The target is a WD40 repeat domain-containing protein from unclassified Leptolyngbyaceae, possibly just one domain of it: MGEPGGHKDVVSAVTFSSDGQQLASASWDKSVKLWNAATGQLLQTFQGHGDRVTTVTFIDEQAIASASLDNTVKIWNAQTGQSLQNIAAHSDWVLSVTAQPSAQTLVSSSSDATIKVWR

The starting binder is a nanobody, numbered sequentially along its chain: QVQLVESVGGLVQPGDSLRLSCAASGPTDNIQGMAWFRQVPGKEREFVSHIDRAGKIKYADSVEGRFTISRDSAKRTVYLQMNTLAPEDTAAYYCAAVLLHVGPGGGPGLSVSWGQGTLVTVSS

Co-folded model of the target and the binder:
Amino acid sequence: MGEPGGHKDVVSAVTFSSDGQQLASASWDKSVKLWNAATGQLLQTFQGHGDRVTTVTFIDEQAIASASLDNTVKIWNAQTGQSLQNIAAHSDWVLSVTAQPSAQTLVSSSSDATIKVWR
Amino acid sequence: QVQLVESVGGLVQPGDSLRLSCAASGPTDNIQGMAWFRQVPGKEREFVSHIDRAGKIKYADSVEGRFTISRDSAKRTVYLQMNTLAPEDTAAYYCAAVLLHVGPGGGPGLSVSWGQGTLVTVSS
């Protein structure tokens, strides 16, 4: 096994967790990865998207949301790697997902020309 | 190798402001984001703020509203404006850059490059 945890294609987004201890990355290799921010150590790989992942965000310290050209938003347990939810969010590519922790919501945008709010 | 150089910190009084900068040099085209961390001796480094390649900004709760991260248009220098400083803000401040690199498997991997740190002391 070569380098532990390198992505196989373009890294489309990176973000830090709210406590700053973790870094999440999204890639066109259809995966999301979680890294220790201080050391760069790979902690988790989240696989299951059917196409390129466009964005990733932390919902909180426990959960990550990802958006994909497979028209879905997926929710993952950041600590276990477990898939928590698959949201068939849009009828076309999901281009972004953002979290609004104060409103306990996710906002997604898509090539289907809509923006959706998820609670 | 990307190299990060922080500005000189300083000794300030409570309530003062201080601005730090961090300049990246070398092969900077692969920077995916830049961040500030701080460390009090004897404790783990803690996150302060981050700005990613798209310009999305995040702050630690302890500094939000008082600290502002920004960057130059070339995305190679990041700044930290620290307002309303308190003794609790005393720490070594470190710049970090998230780098895209080619891993042993031939695809992109991520690593973090760190600056040498600069001391900020807020007198008590």

All structures and changes in binding described here are predictions, and none has been measured.

## Trial 1: K58Y and L110N

Once K58Y and L110N are introduced, the nanobody is predicted to be a much weaker binder. In the starting design, K58 in CDR2 hydrogen-bonds to the backbone of target F16, and L110 in CDR3 packs against V14 and W35 on the target's strands. The variant cannot be placed reliably on the target, so there are no new contacts to inspect.

Tyrosine replaces a flexible, charged side chain with a rigid ring, while asparagine brings a polar amide to a hydrophobic patch. Either could do harm, and this trial cannot separate them. The starting sequence remains the working design.

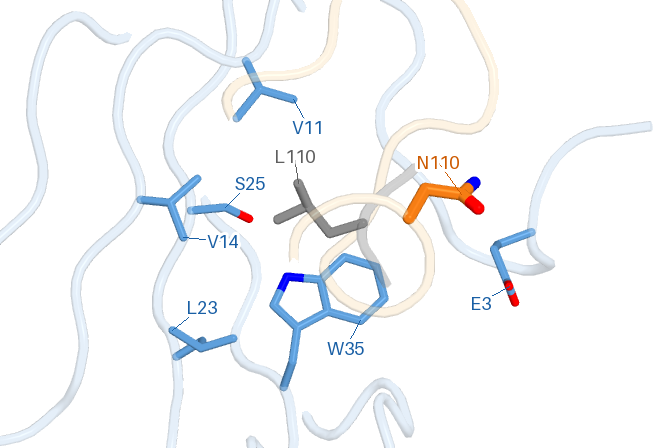
Close-up of L110N near target V14, L23 and W35, with the old side chain in gray, the new one in orange and target residues in blue. Only one of the repeated predictions is pictured each time, with dashes for its possible hydrogen bonds; some don't hold up in repeat predictions, and the text doesn't count them.

## Trial 2: G107L

With G107L in place, predicted binding is about the same as for the working design. The CDR3 glycine only grazes target H7, whereas leucine reaches P4 near the target's N-terminus. A new contact need not bring a net gain, and this one may be too peripheral to matter. The mutation is not kept.

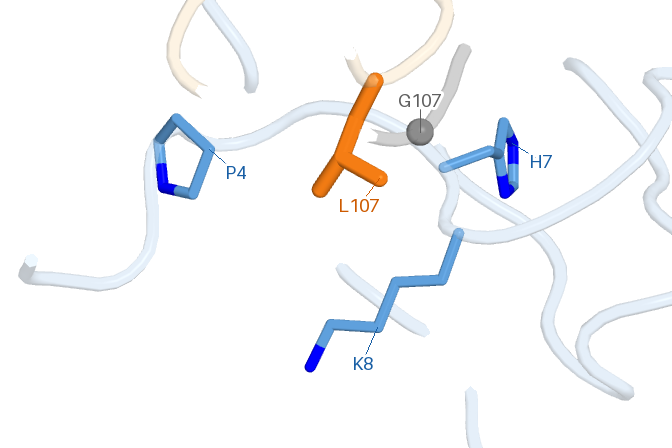
Close-up of G107L with target P4, H7 and K8.

## Trial 3: P108L and L110R

When P108L and L110R are modeled together, the complex is strongly destabilized. In the working design, P108 in CDR3 forms a backbone-to-backbone hydrogen bond with target H7 and rests against H7 and K8. The variant has no trustworthy bound arrangement.

Leucine at 108 frees the backbone from proline's ring, and arginine at 110 brings a charge to the nonpolar surface of target V14 and W35. Both failed pairs remove L110, which casts suspicion on that change without proving it responsible. Neither mutation is carried forward.

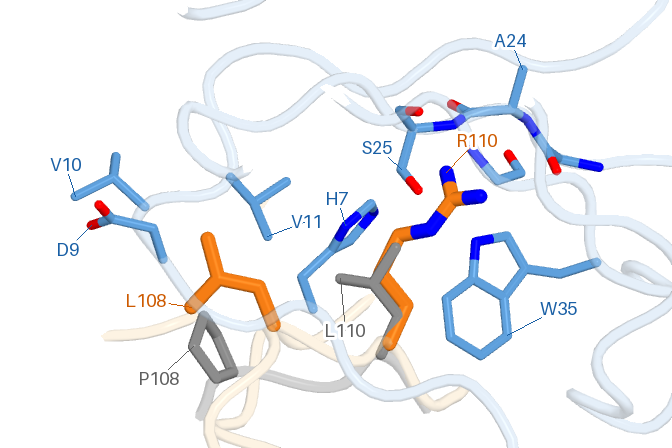
Close-up of P108L and L110R, laid onto the earlier design's pose, with target residues including H7, V11, L23 and W35.

## Trial 4: P108L

Predicted binding after P108L alone is far better than that of the working design. Leucine keeps the backbone hydrogen bond and the packing with target H7, and trades the contact with K8 for one with V11. Further along CDR3, binder V112 now packs against target F16.

Leucine offers more hydrophobic reach than proline and lets the backbone adopt more conformations, either of which may help the loop settle. Since P108L is favorable by itself, L110R is the likely cause of the failure in trial 3. The P108L variant becomes the working design.

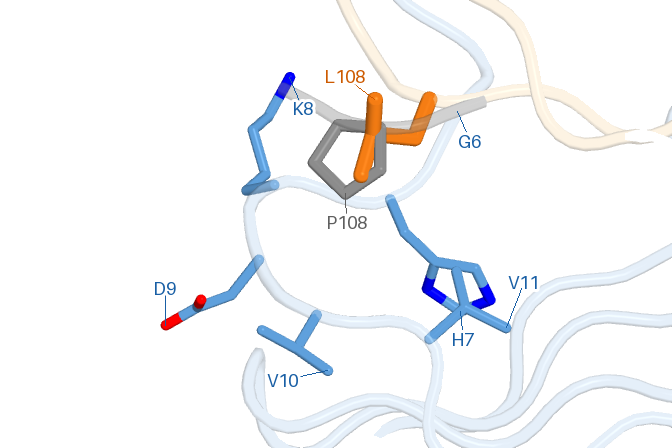
Close-up of P108L beside the target stretch from G6 to V11.

## Trial 5: V112I

Once V112I is introduced, the nanobody is predicted to bind neither more tightly nor more weakly. Valine and isoleucine both pack against target F16 and A37, and framework residue F47 of the binder picks up a contact with target G20. Both side chains are hydrophobic and branch at the beta carbon, so the extra carbon seems to fit without adding much. The working design keeps V112.

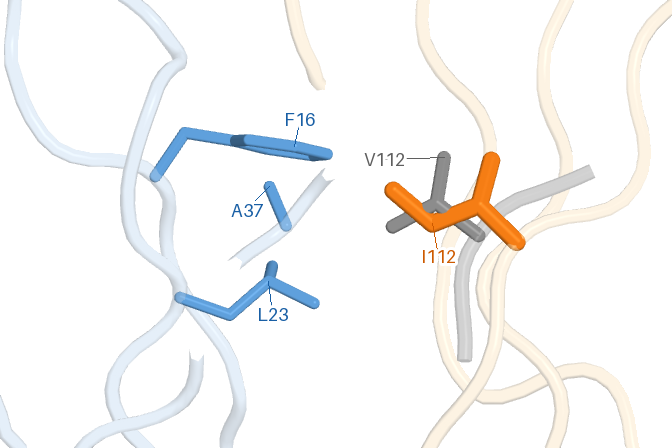
Close-up of V112I with target F16, L23 and A37.

## Trial 6: G107S

With G107S in place, computed binding roughly matches that of the working design. Glycine skims target G6 and H7, and serine extends this to E3 and K8, but every contact remains faint. The small hydroxyl group finds no steady partner, which fits the unchanged outcome. Serine is not adopted.

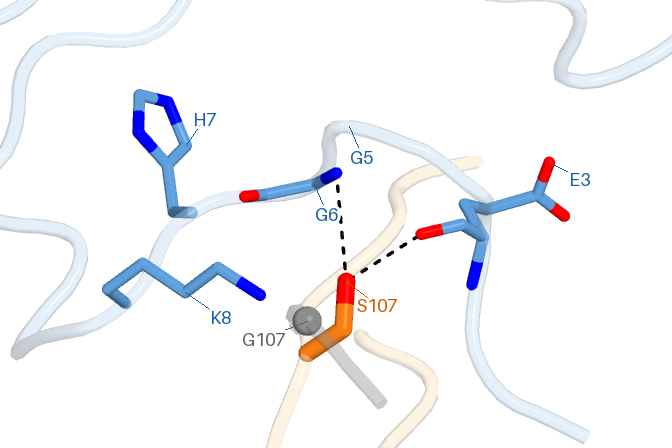
Close-up of G107S with target E3, G5, G6, H7 and K8.

## Trial 7: L100Y

When L100Y is modeled, the complex is destabilized. L100 in CDR3 packs against target V11, but tyrosine holds no lasting contact with the target. Binder V112 gains a backbone-to-backbone hydrogen bond with target A37, which is not enough to compensate.

Leucine pairs naturally with a small aliphatic residue like valine, and the longer, flat tyrosine probably cannot fit the same spot. L100 stays.

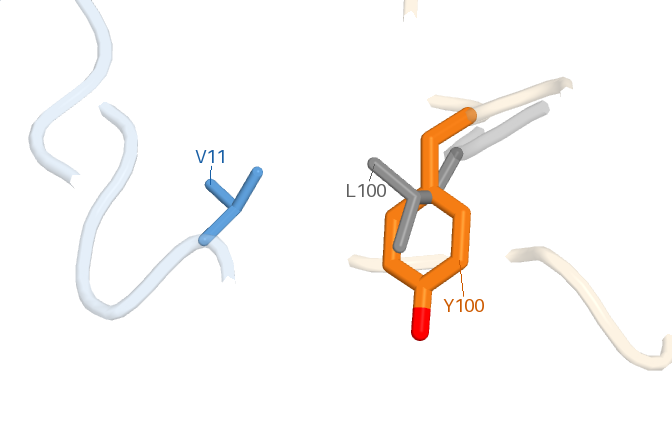
Close-up of L100Y with target V11.

## Trial 8: G107N

Binding after G107N is expected to be on par with that of the working design. Where glycine makes only glancing contacts, asparagine packs against target G6 and hydrogen-bonds to K8. A hydrogen bond at an exposed edge often earns little, because both partners could bond to water instead, and that may be the case here. The working design is unchanged.

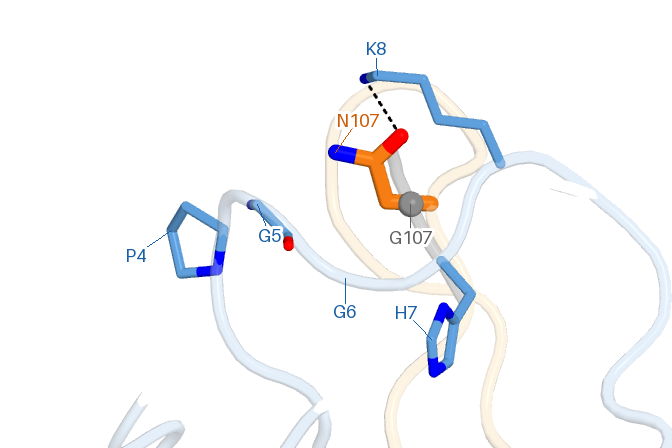
Close-up of G107N with target P4 through K8.

## Trial 9: G109T

Once G109T is introduced, the modeled binder is no tighter and no weaker. This CDR3 glycine lies just within reach of target W35, and threonine packs against it properly. The added contact may be too small to count, or it may be offset by the loss of glycine's backbone freedom. G109 is retained.

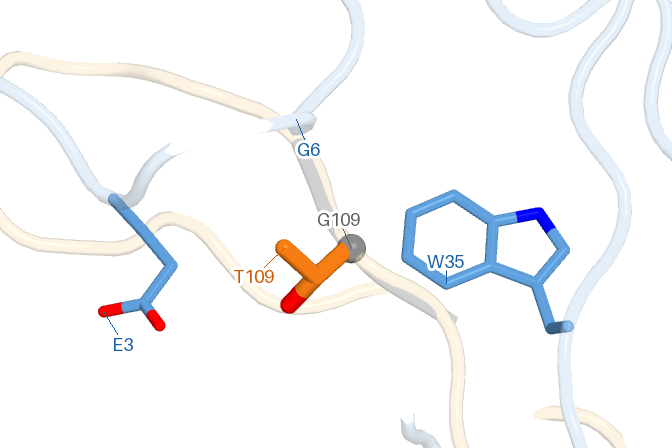
Close-up of G109T with target E3, G6 and W35.

## Trial 10: G107T and L110F

With G107T and L110F in place, predicted binding stays close to that of the working design. T107 hydrogen-bonds to the backbone of target E3 and packs against G6. F110 keeps leucine's contacts with target V14, L23 and W35 and adds V11 and S25, while binder V112 gains a contact with L23.

Unlike the variants with asparagine or arginine at 110, this one stays docked, suggesting that the patch accepts a larger residue if it is hydrophobic. The extra contacts bring no net gain, though opposing effects of the two mutations cannot be excluded. Neither is kept.

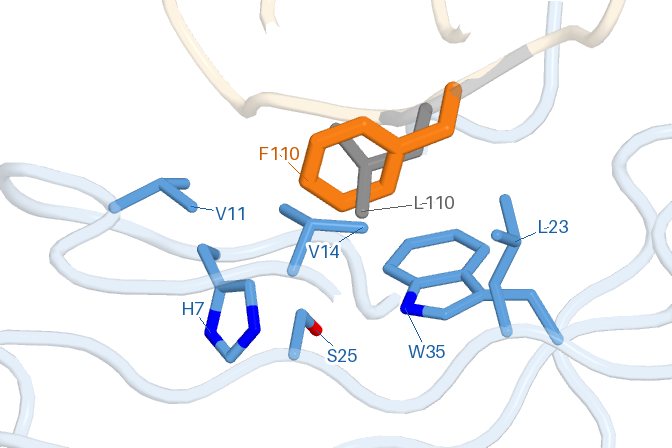
Close-up of L110F with target residues including V11, V14, L23, S25 and W35.

## Trial 11: L108H

When L108H is modeled, the complex becomes less stable. Histidine preserves both the backbone hydrogen bond and the packing with target H7, but loses leucine's contact with V11. The backbone bond is therefore not the whole story at this position. A stiff, polar ring may simply be less able than leucine to lie against V11. The working design keeps L108.

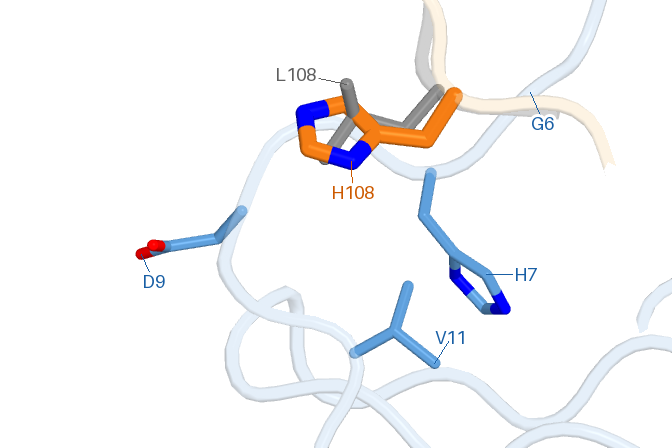
Close-up of L108H with target G6, H7, D9 and V11.

## Trial 12: G107E and L108R

Predicted binding after G107E and L108R is comparable to that of the working design. E107 packs against target G6. R108 keeps the backbone bond to target H7 and the contact with V11, and packs against D9 in place of H7.

Arginine's long aliphatic stem may stand in for leucine, with its charged tip tolerated near the acidic D9. Position 108 thus need not be strictly hydrophobic, at least alongside E107, whose own contribution is unknown. The pair is not carried forward.

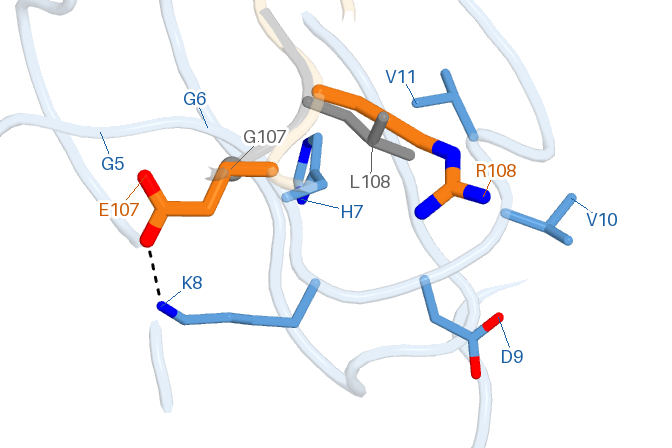
Close-up of L108R and G107E along target G5 through V11.

## Trial 13: K56R and G107L

Once K56R and G107L are introduced, the nanobody is predicted to be a tighter binder. K56 in CDR2 only brushes target T55 and S96, whereas arginine packs against T55 and hydrogen-bonds to the backbone of S12. Its broad guanidinium group offers more hydrogen-bond donors than lysine's amine. L107 now lies along target G5, G6 and K8.

It is tempting to credit K56R, since G107L made no difference in trial 2. That trial still had proline at 108, however, and L107 touched a different target residue. The gain belongs to the pair, and both mutations enter the working design.

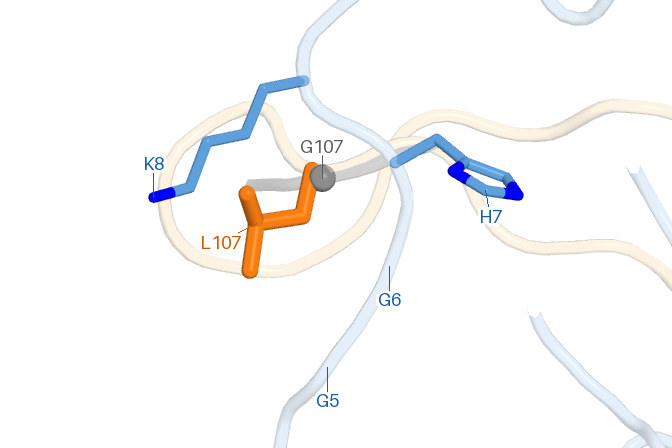
Close-up of G107L with target G5, G6, H7 and K8.

## Trial 14: L108P

With L108P in place, predicted binding is much weaker than for the working design. Both residues form the backbone bond with target H7 and pack against it, and in this background leucine no longer packs against V11. Binder L110 even gains a contact with target L23.

The contacts do not explain the loss, but it mirrors trial 4 and suggests that V11 packing is only part of leucine's advantage. Proline may restrict the shape of CDR3, and it also lacks a backbone NH. L108 stays.

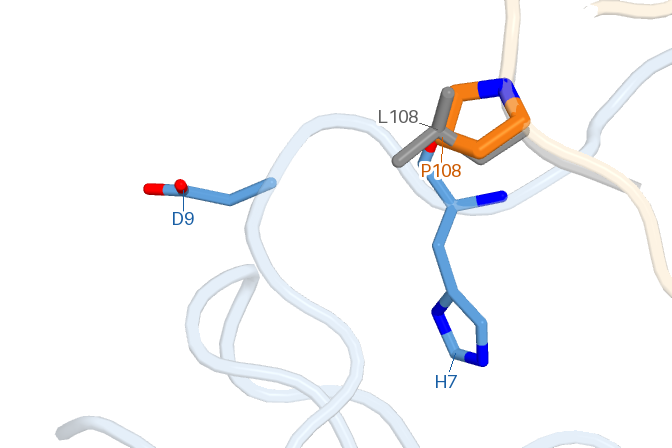
Close-up of L108P with target H7 and D9.

## Trial 15: V112L

When V112L is modeled, the complex is stabilized. In the working design, V112 packs against target L23 and A37. Leucine keeps A37 and exchanges L23 for F16, and binder K58 also comes to pack against F16.

Isoleucine touched the same two target residues in trial 5 without benefit, so the choice of partners is not a full explanation. Leucine branches one carbon further from the backbone and may fit F16 more closely, although the two trials start from different designs. V112L is kept.

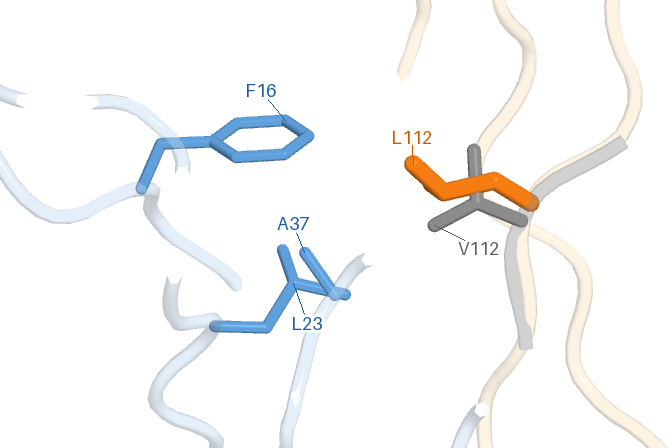
Close-up of V112L with target F16, L23 and A37.

## The resulting design

The best design overall carries K56R, G107L, P108L and V112L. It is predicted to bind far better than the starting nanobody, and its interface is modeled with confidence.

Its sequence is: QVQLVESVGGLVQPGDSLRLSCAASGPTDNIQGMAWFRQVPGKEREFVSHIDRAGRIKYADSVEGRFTISRDSAKRTVYLQMNTLAPEDTAAYYCAAVLLHVGPGGLLGLSLSWGQGTLVTVSS

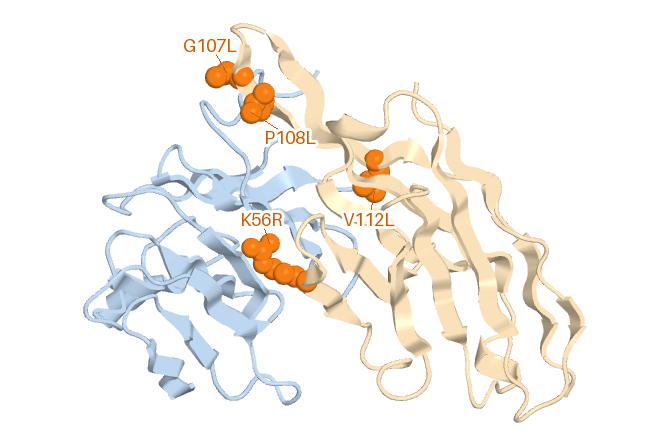
The whole final complex, with the target in pale blue, the binder in pale orange and the side chains that differ from the start as orange spheres.

## What this target wants from a binder

The predictions favor a hydrophobic surface built around target F16. Binder A35, F37, F47, H50, V98 and L112 pack against it, and K58 both packs against it and hydrogen-bonds to its backbone. Most of these positions were never mutated, so their importance is inferred from contacts alone. At 112, leucine is favored over valine, while isoleucine offers no gain.

The neighboring target residues V11, V14 and W35 also appear to want nonpolar partners. Leucine suits binder positions 100 and 110, and phenylalanine seems tolerated at 110. Avoid tyrosine at 100 and be wary of polar or charged residues at 110, where the evidence against arginine is clearer than that against asparagine.

Along the target's N-terminal loop, the predictions favor leucine at binder position 108, with its backbone bonded to target H7. Arginine may be acceptable there, but histidine and especially proline should be avoided. Binder position 107 accepts many side chains and 109 accepts threonine, yet extra contacts at either bring no predicted gain alone. Leucine at 107 is favored in combination with arginine at 56, which rests against target T55.